# Nanobody variants against a DUF2442 domain-containing protein

Target, a DUF2442 domain-containing protein: MKHQFIRVLAVDILDGFSLRVHFDNGTVRKINLEPILYGELYEPLRNHDFFRQVTVDEEVGTIVWPNGADFDPDLLYAWDEHIDAFAAQMHKVEQSQDR

Starting nanobody, numbered sequentially along the chain: EVQLVESGGGLVQAGGSLRLFCAASGFTSSNGWMAWLRQAPGKRREWVADIISDGDTVYADSVKDRFTISRDNAKNTVSLQMNSLKPEDTAIYFCARINELSQSGDMTNEGRYDYWGQGTQVTVSS

Co-folded model of the target and the binder:
């Protein structure tokens, strides 16, 4: 029924820039973040020492990094459905950056 | 007591296939979270694949589409089918149980696992 206020309960760091995300409804998703690590907020995640600092913010119910990068839990939950469009958008952001 | 025993390793030509088995006994039912890891000579142990509750599977990028982890519903065993083997796959392969009590963790960290088998050698000749 509804629309959920789906929440992330836990996160496992896999190889590369991939995570396994555990949701409160029992679902588990593998998320490969590499295609979207562009722009000032997300590009720092390409540093593996920083990437591994991901935590679950239990009050908000999602993953977060120390610089404030985070993701909508619904996007993480439906990652396979949205990744191609999201990656294309992030490439446009990267191409528009002056440097 | 939990006991994990790997088998099925051996010598195989590049391009060939092997199937590894992990027999689990002791504490946990066949629904436990289980992983395969490997250690090549002179390298750190690396995560290869895992299978968790509900049968969801995840693979390291280096083996995706070549390796398949599965569970035998009758025998409390986990297996790893390895196809299109490369010399880089040469390693001792370990079956391990993932520590479910840790709600978050790093699958590349040995502390994520609470029980290990002794390993089985896989050698892929070029």

All structures and effects on binding were estimated by modeling, and none was tested experimentally.

## CDR2 and CDR3 beside the target's arginines

With D50Y in place, predicted binding fell sharply. In the starting template, CDR2 Asp50 formed a salt bridge with target Arg20. Tyrosine removed the charge and added bulk, either of which could explain why the variant had no reliable placement on the target.

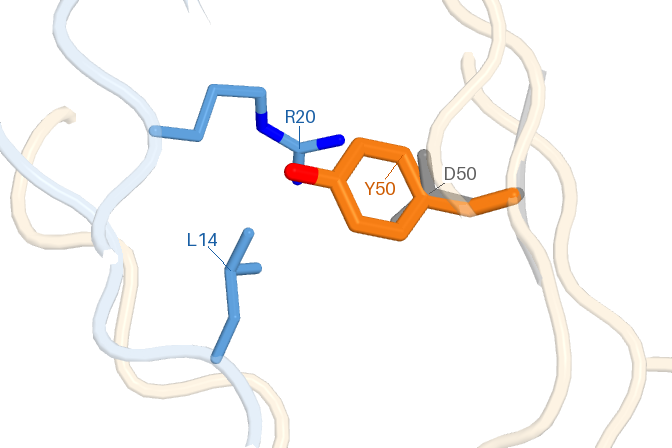
D50Y overlaid on the template's pose, with the old side chain gray, the new one orange, and target Leu14 and Arg20 blue. In every panel, a dashed line is a polar contact in that particular model; the text follows the consensus of the predictions, so the two can differ.

When T108F was made, predicted recognition of the target improved, and this variant became the template. CDR3 Thr108 had hydrogen-bonded to target Arg52, whereas Phe108 lay against target Asp15. Binder Val58 gained contact with target Leu14, and binder Asp61 replaced Trp47 in packing against Asp15. The added packing may have outweighed the lost hydrogen bond.

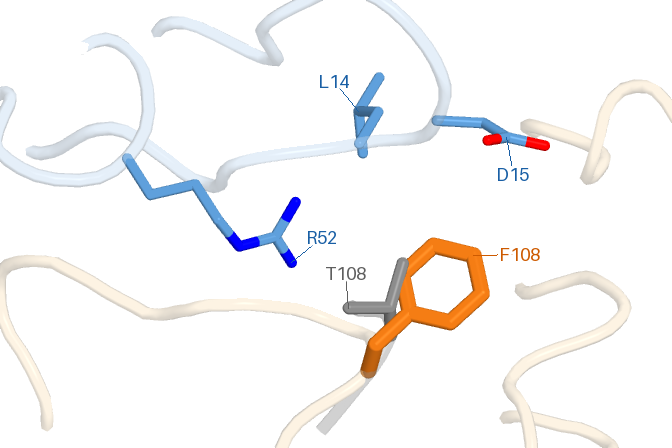
T108F with target Leu14, Asp15 and Arg52.

After the binder acquired I52Y+Q103R, the modeled complex was far less stable. CDR2 Ile52 had rested against target Arg20 and Val28, while CDR3 Gln103 only grazed target Leu9, Ala10 and Val11. Either larger side chain might have crowded the interface, but no dependable arrangement emerged and their effects could not be separated.

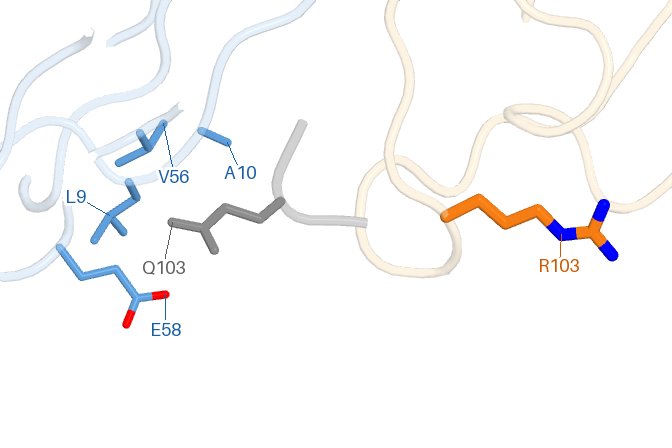
Q103R overlaid on the template's pose, with target Leu9, Ala10, Val56 and Glu58.

When introduced into this binder, Q103G+F108T had essentially no effect on predicted binding, so the template was kept. Binder Gly103 remained peripheral, brushing target Ala10 and Asp12. Binder Thr108 recovered its hydrogen bond to target Arg52, while positions 108 and 61 stopped packing against target Asp15. Glycine may have offset the loss of phenylalanine, although the contacts did not show how.

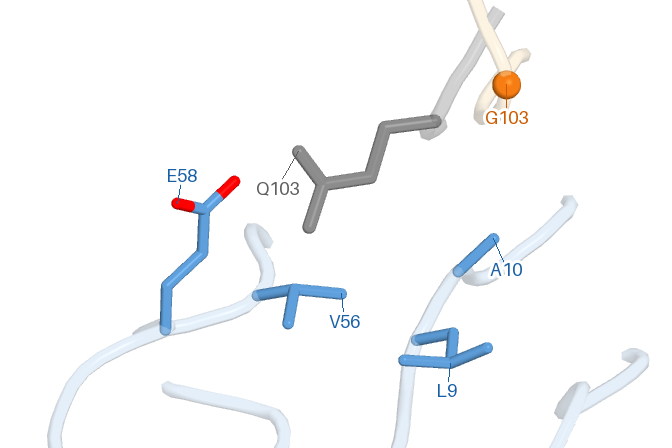
Q103G with target Leu9, Ala10, Val56 and Glu58.

## The target's strands and their surroundings

Once D50Y+G105R was made, the computed interaction was severely undermined, leaving no credible binding geometry. Binder Asp50 had paired with target Arg20, and the backbone of CDR3 Gly105 had hydrogen-bonded to target Val11, Asp12 and Ile13. Since D50Y was already very damaging alone, this variant said little about arginine at 105.

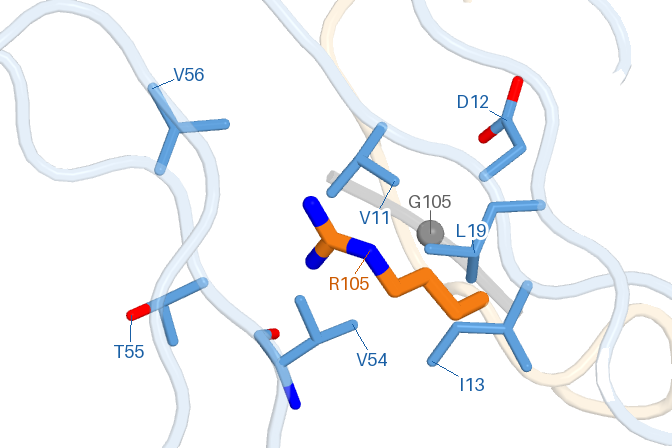
G105R overlaid on the template's pose, with target residues including Val11, Asp12 and Ile13.

When I52V+D106I was modeled, the complex was greatly destabilized and its arrangement became uncertain. Valine shortened the CDR2 side chain that had met target Arg20 and Val28. Isoleucine removed the charge of CDR3 Asp106, which had lain against target Ile13 and formed a salt bridge with target Arg52. Either loss could have been responsible.

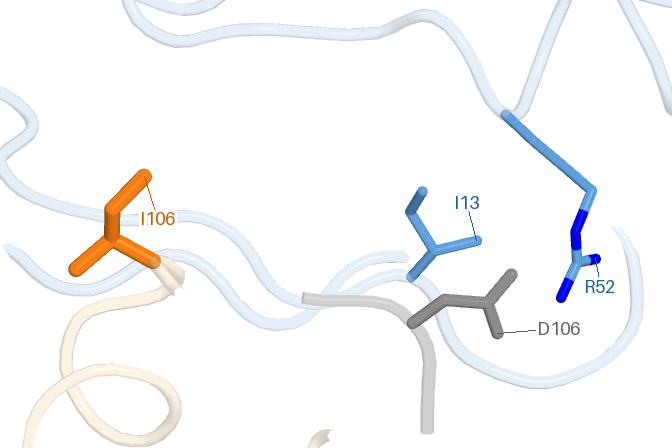
D106I overlaid on the template's pose, with target Ile13 and Arg52.

With D56K in place, predicted binding dropped steeply, and the binder could not be positioned reliably. CDR2 Asp56 had only skimmed target Val28, so lost contacts did not explain the result. One possibility was that a positive charge suited this loop poorly, since it faced target Arg20 and Lys30.

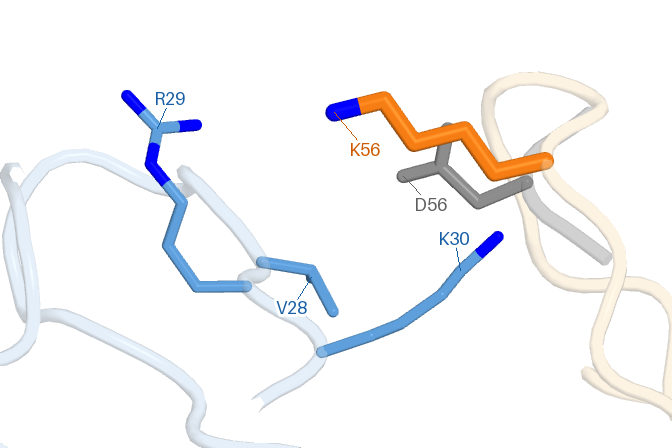
D56K overlaid on the template's pose, with target Val28, Arg29 and Lys30.

When V58I+S104N was made, predicted recognition deteriorated badly. CDR2 Val58 had packed against target Leu14 and Lys30, and CDR3 Ser104 against target Val11. Both replacements were only modestly larger, and without a trustworthy structure the cause remained unclear.

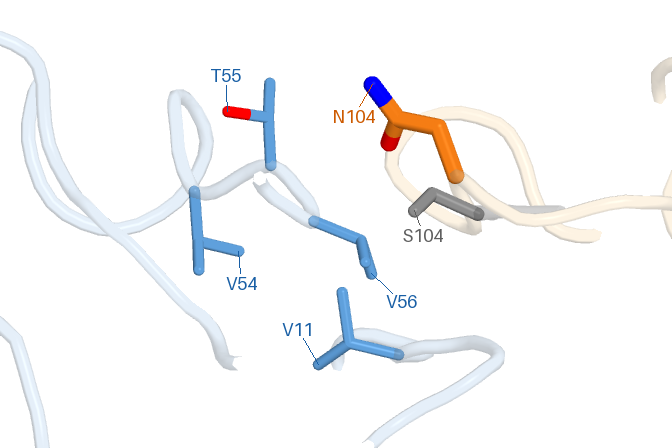
S104N with target Val11, Val54, Thr55 and Val56.

After the binder acquired V58D+S104R, the modeled complex was more stable, and both changes joined Phe108 in the template. Binder Asp58 kept the contact with target Leu14 and formed salt bridges with target Arg20 and Lys30. Binder Arg104 still met target Val11, but also reached Thr55 and hydrogen-bonded to the target backbone at Arg52 and Val54. Binder Gly105 lost its hydrogen bond to target Asp12.

An acid plausibly suited the basic patch, and arginine had the length and donor groups to reach backbone carbonyls beyond serine's range. Neither change could be credited alone.

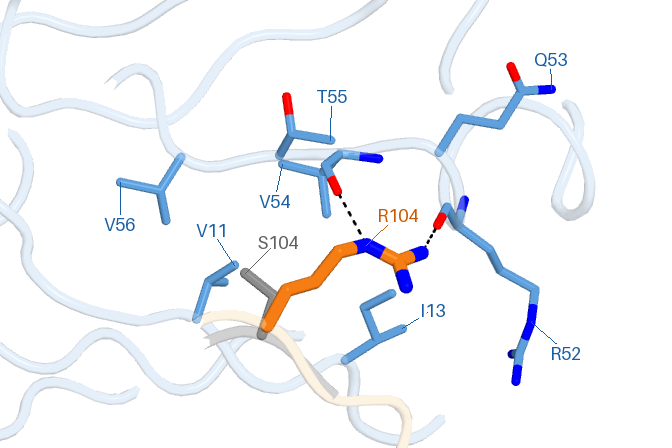
S104R with target residues including Val11, Arg52, Val54 and Thr55.

When introduced into this template, G105H greatly impaired predicted binding, and no convincing complex formed. Binder Gly105 had made backbone-to-backbone hydrogen bonds with target Val11 and Ile13. Such a close approach probably left little room for a ring, or required a backbone shape that glycine adopts most easily.

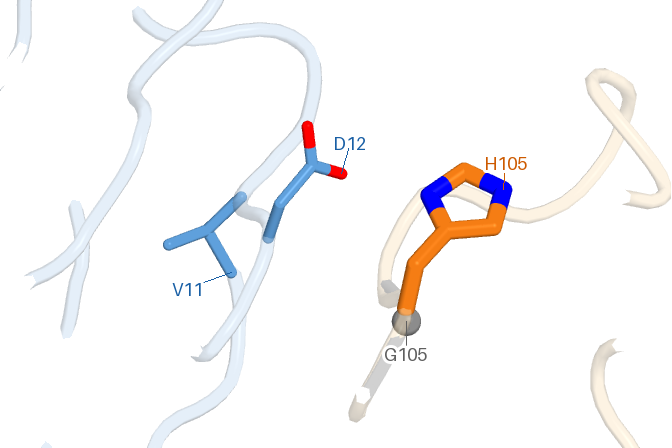
G105H with target Val11 and Asp12.

Once D106Q was made, the computed interaction was strongly weakened, with no well-defined pose. Binder Asp106 had contacted target Ile13 and paired with target Arg52. Glutamine was still polar but longer and neutral, which suggested that the negative charge, the short reach or both mattered here.

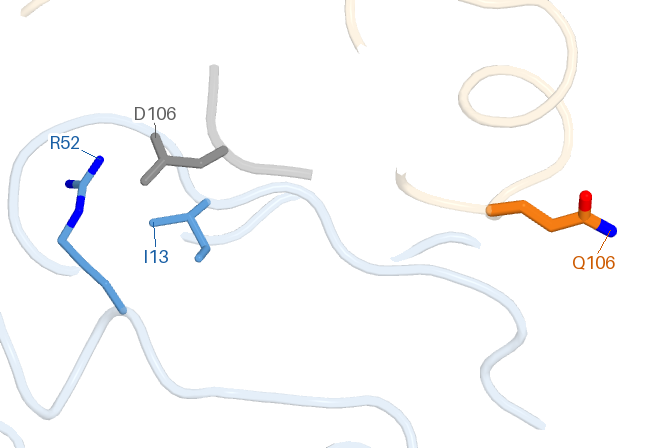
D106Q overlaid on the template's pose, with target Ile13 and Arg52.

## The CDR2 rim and the middle of CDR3

When D56H was modeled, the complex was stabilized, and the change was carried into the template. Binder His56 packed against target Val28, which aspartate had scarcely reached. Binder Gly105 regained its hydrogen bond to target Asp12, while binder Asp58 lost its salt bridge to target Lys30. A largely neutral ring may have offered a packing surface without the full positive charge that lysine had brought.

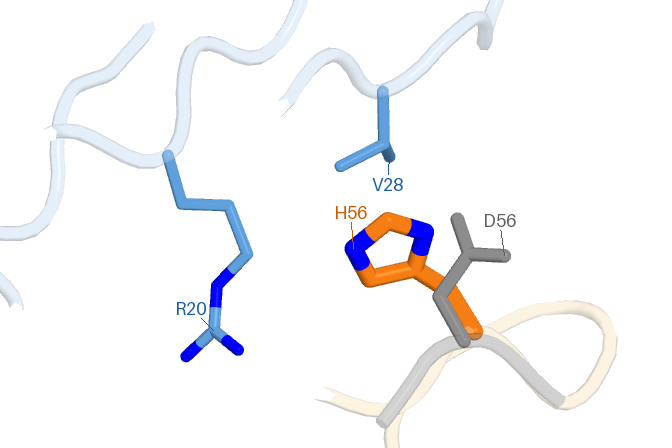
D56H with target Arg20 and Val28.

With M107D in place, predicted binding fell drastically, and the binder's placement became unreliable. CDR3 Met107 had lain against target Asp12 while its backbone hydrogen-bonded to that of target Ile13. Aspartate probably sacrificed the packing and set one negative charge beside another.

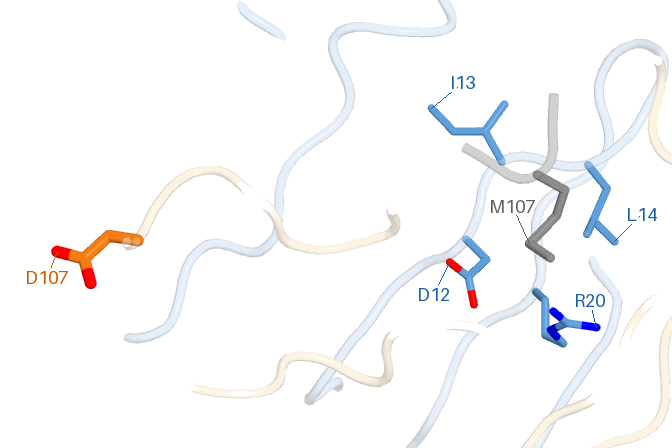
M107D overlaid on the template's pose, with target Asp12, Ile13, Leu14 and Arg20.

When Y59D was made, predicted recognition continued about unaltered, and the template retained tyrosine. CDR2 Tyr59 had made only glancing contact with target Lys30. Asp59 formed a backbone hydrogen bond to that lysine, while binder Asp61 lost its packing against target Asp15. The side chain at 59 appeared to matter little.

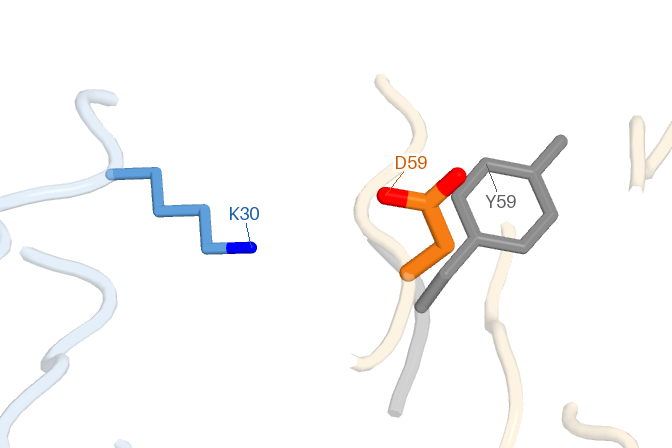
Y59D with target Lys30.

## Contacts around target Val11 and Leu14

After the binder acquired R104L+M107Y, the modeled complex was much less stable and lacked a dependable geometry. Leucine could not reproduce the side-chain hydrogen bonds from binder Arg104 to the target backbone at Arg52 and Val54. Tyrosine put a rigid ring where the flexible binder Met107 had fitted against target Asp12. Either change, or both, might have caused the decline.

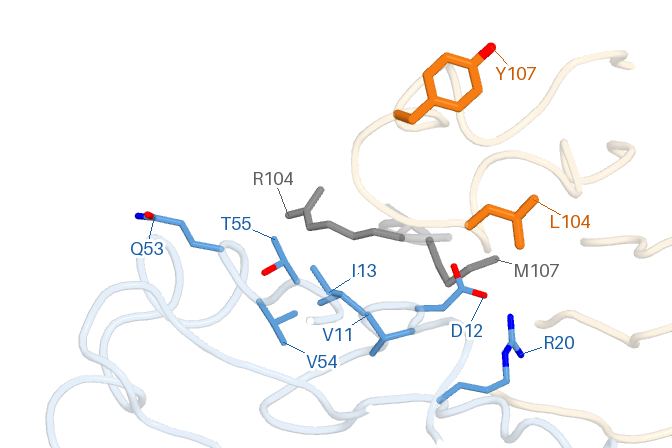
R104L+M107Y overlaid on the template's pose, with target residues including Val11, Asp12, Ile13 and Val54.

When introduced alone, R104Y impaired predicted binding, so arginine stayed. Binder Tyr104 packed against target Val11 and Thr55 but lacked arginine's hydrogen bonds to the target backbone. Binder Gln103 also lost the packing against target Val56 and hydrogen bond to target Glu58 that it had in this template, and binder Asp58 lost contact with target Leu14. Aromatic packing apparently did not make up for these losses.

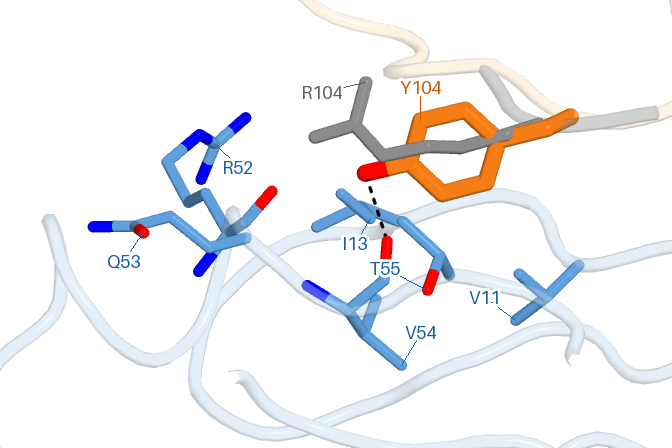
R104Y with target residues including Val11, Arg52, Val54 and Thr55.

Once D58G was made, the computed interaction was heavily undermined, and no reliable arrangement remained. Binder Asp58 had touched target Leu14 and formed a salt bridge with target Arg20. Because uncharged valine had supported a complex earlier, lost packing or added loop flexibility probably contributed alongside the lost charge.

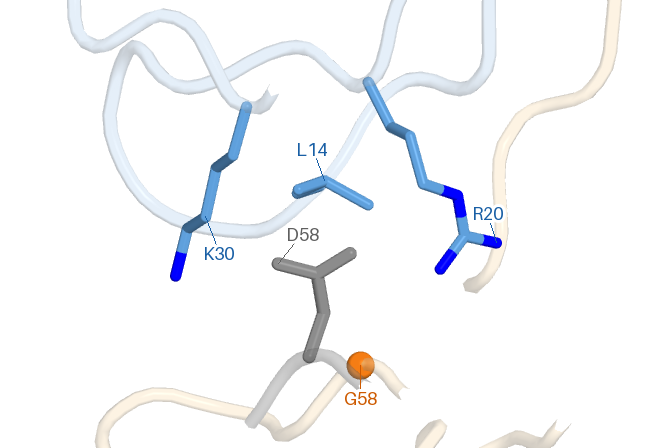
D58G with target Leu14, Arg20 and Lys30.

## The whole interface

The best design carried D56H+V58D+S104R+T108F. Its predicted binding was far better than that of the starting nanobody, and its interface was modeled with moderate confidence.

Final sequence: EVQLVESGGGLVQAGGSLRLFCAASGFTSSNGWMAWLRQAPGKRREWVADIISDGHTDYADSVKDRFTISRDNAKNTVSLQMNSLKPEDTAIYFCARINELSQRGDMFNEGRYDYWGQGTQVTVSS

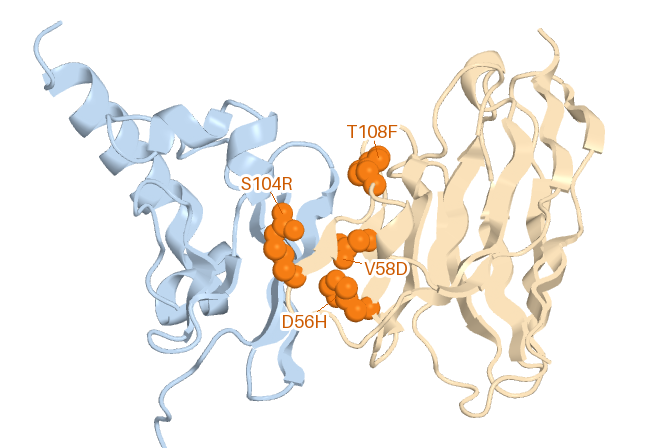
The final complex, with the target pale blue, the binder pale orange, and side chains that differ from the start as orange spheres.

In CDR3, the predictions favored a backbone paired with the target strand from Val11 to Ile13, with glycine at binder position 105. Around it, they favored arginine at 104 to reach the target backbone, aspartate at 106 opposite target Arg52, and flexible methionine at 107 against target Asp12. Phenylalanine at 108 helped but appeared less essential.

In CDR2, they favored aspartates at 50 and 58 facing target Arg20, with isoleucine at 52 and histidine at 56 covering target Val28, although the evidence for Ile52 came only from paired changes. Binder Trp33, Trp47 and Arg112 met target His22, Leu14 and Asp12, respectively, but were never varied.

The predictions argued against bulk at binder position 105, neutral replacements at 50 or 106, tyrosine in place of Arg104, and glycine at 58. They also disfavored lysine at 56 and aspartate at 107, each of which brought a charge toward a similarly charged part of the target.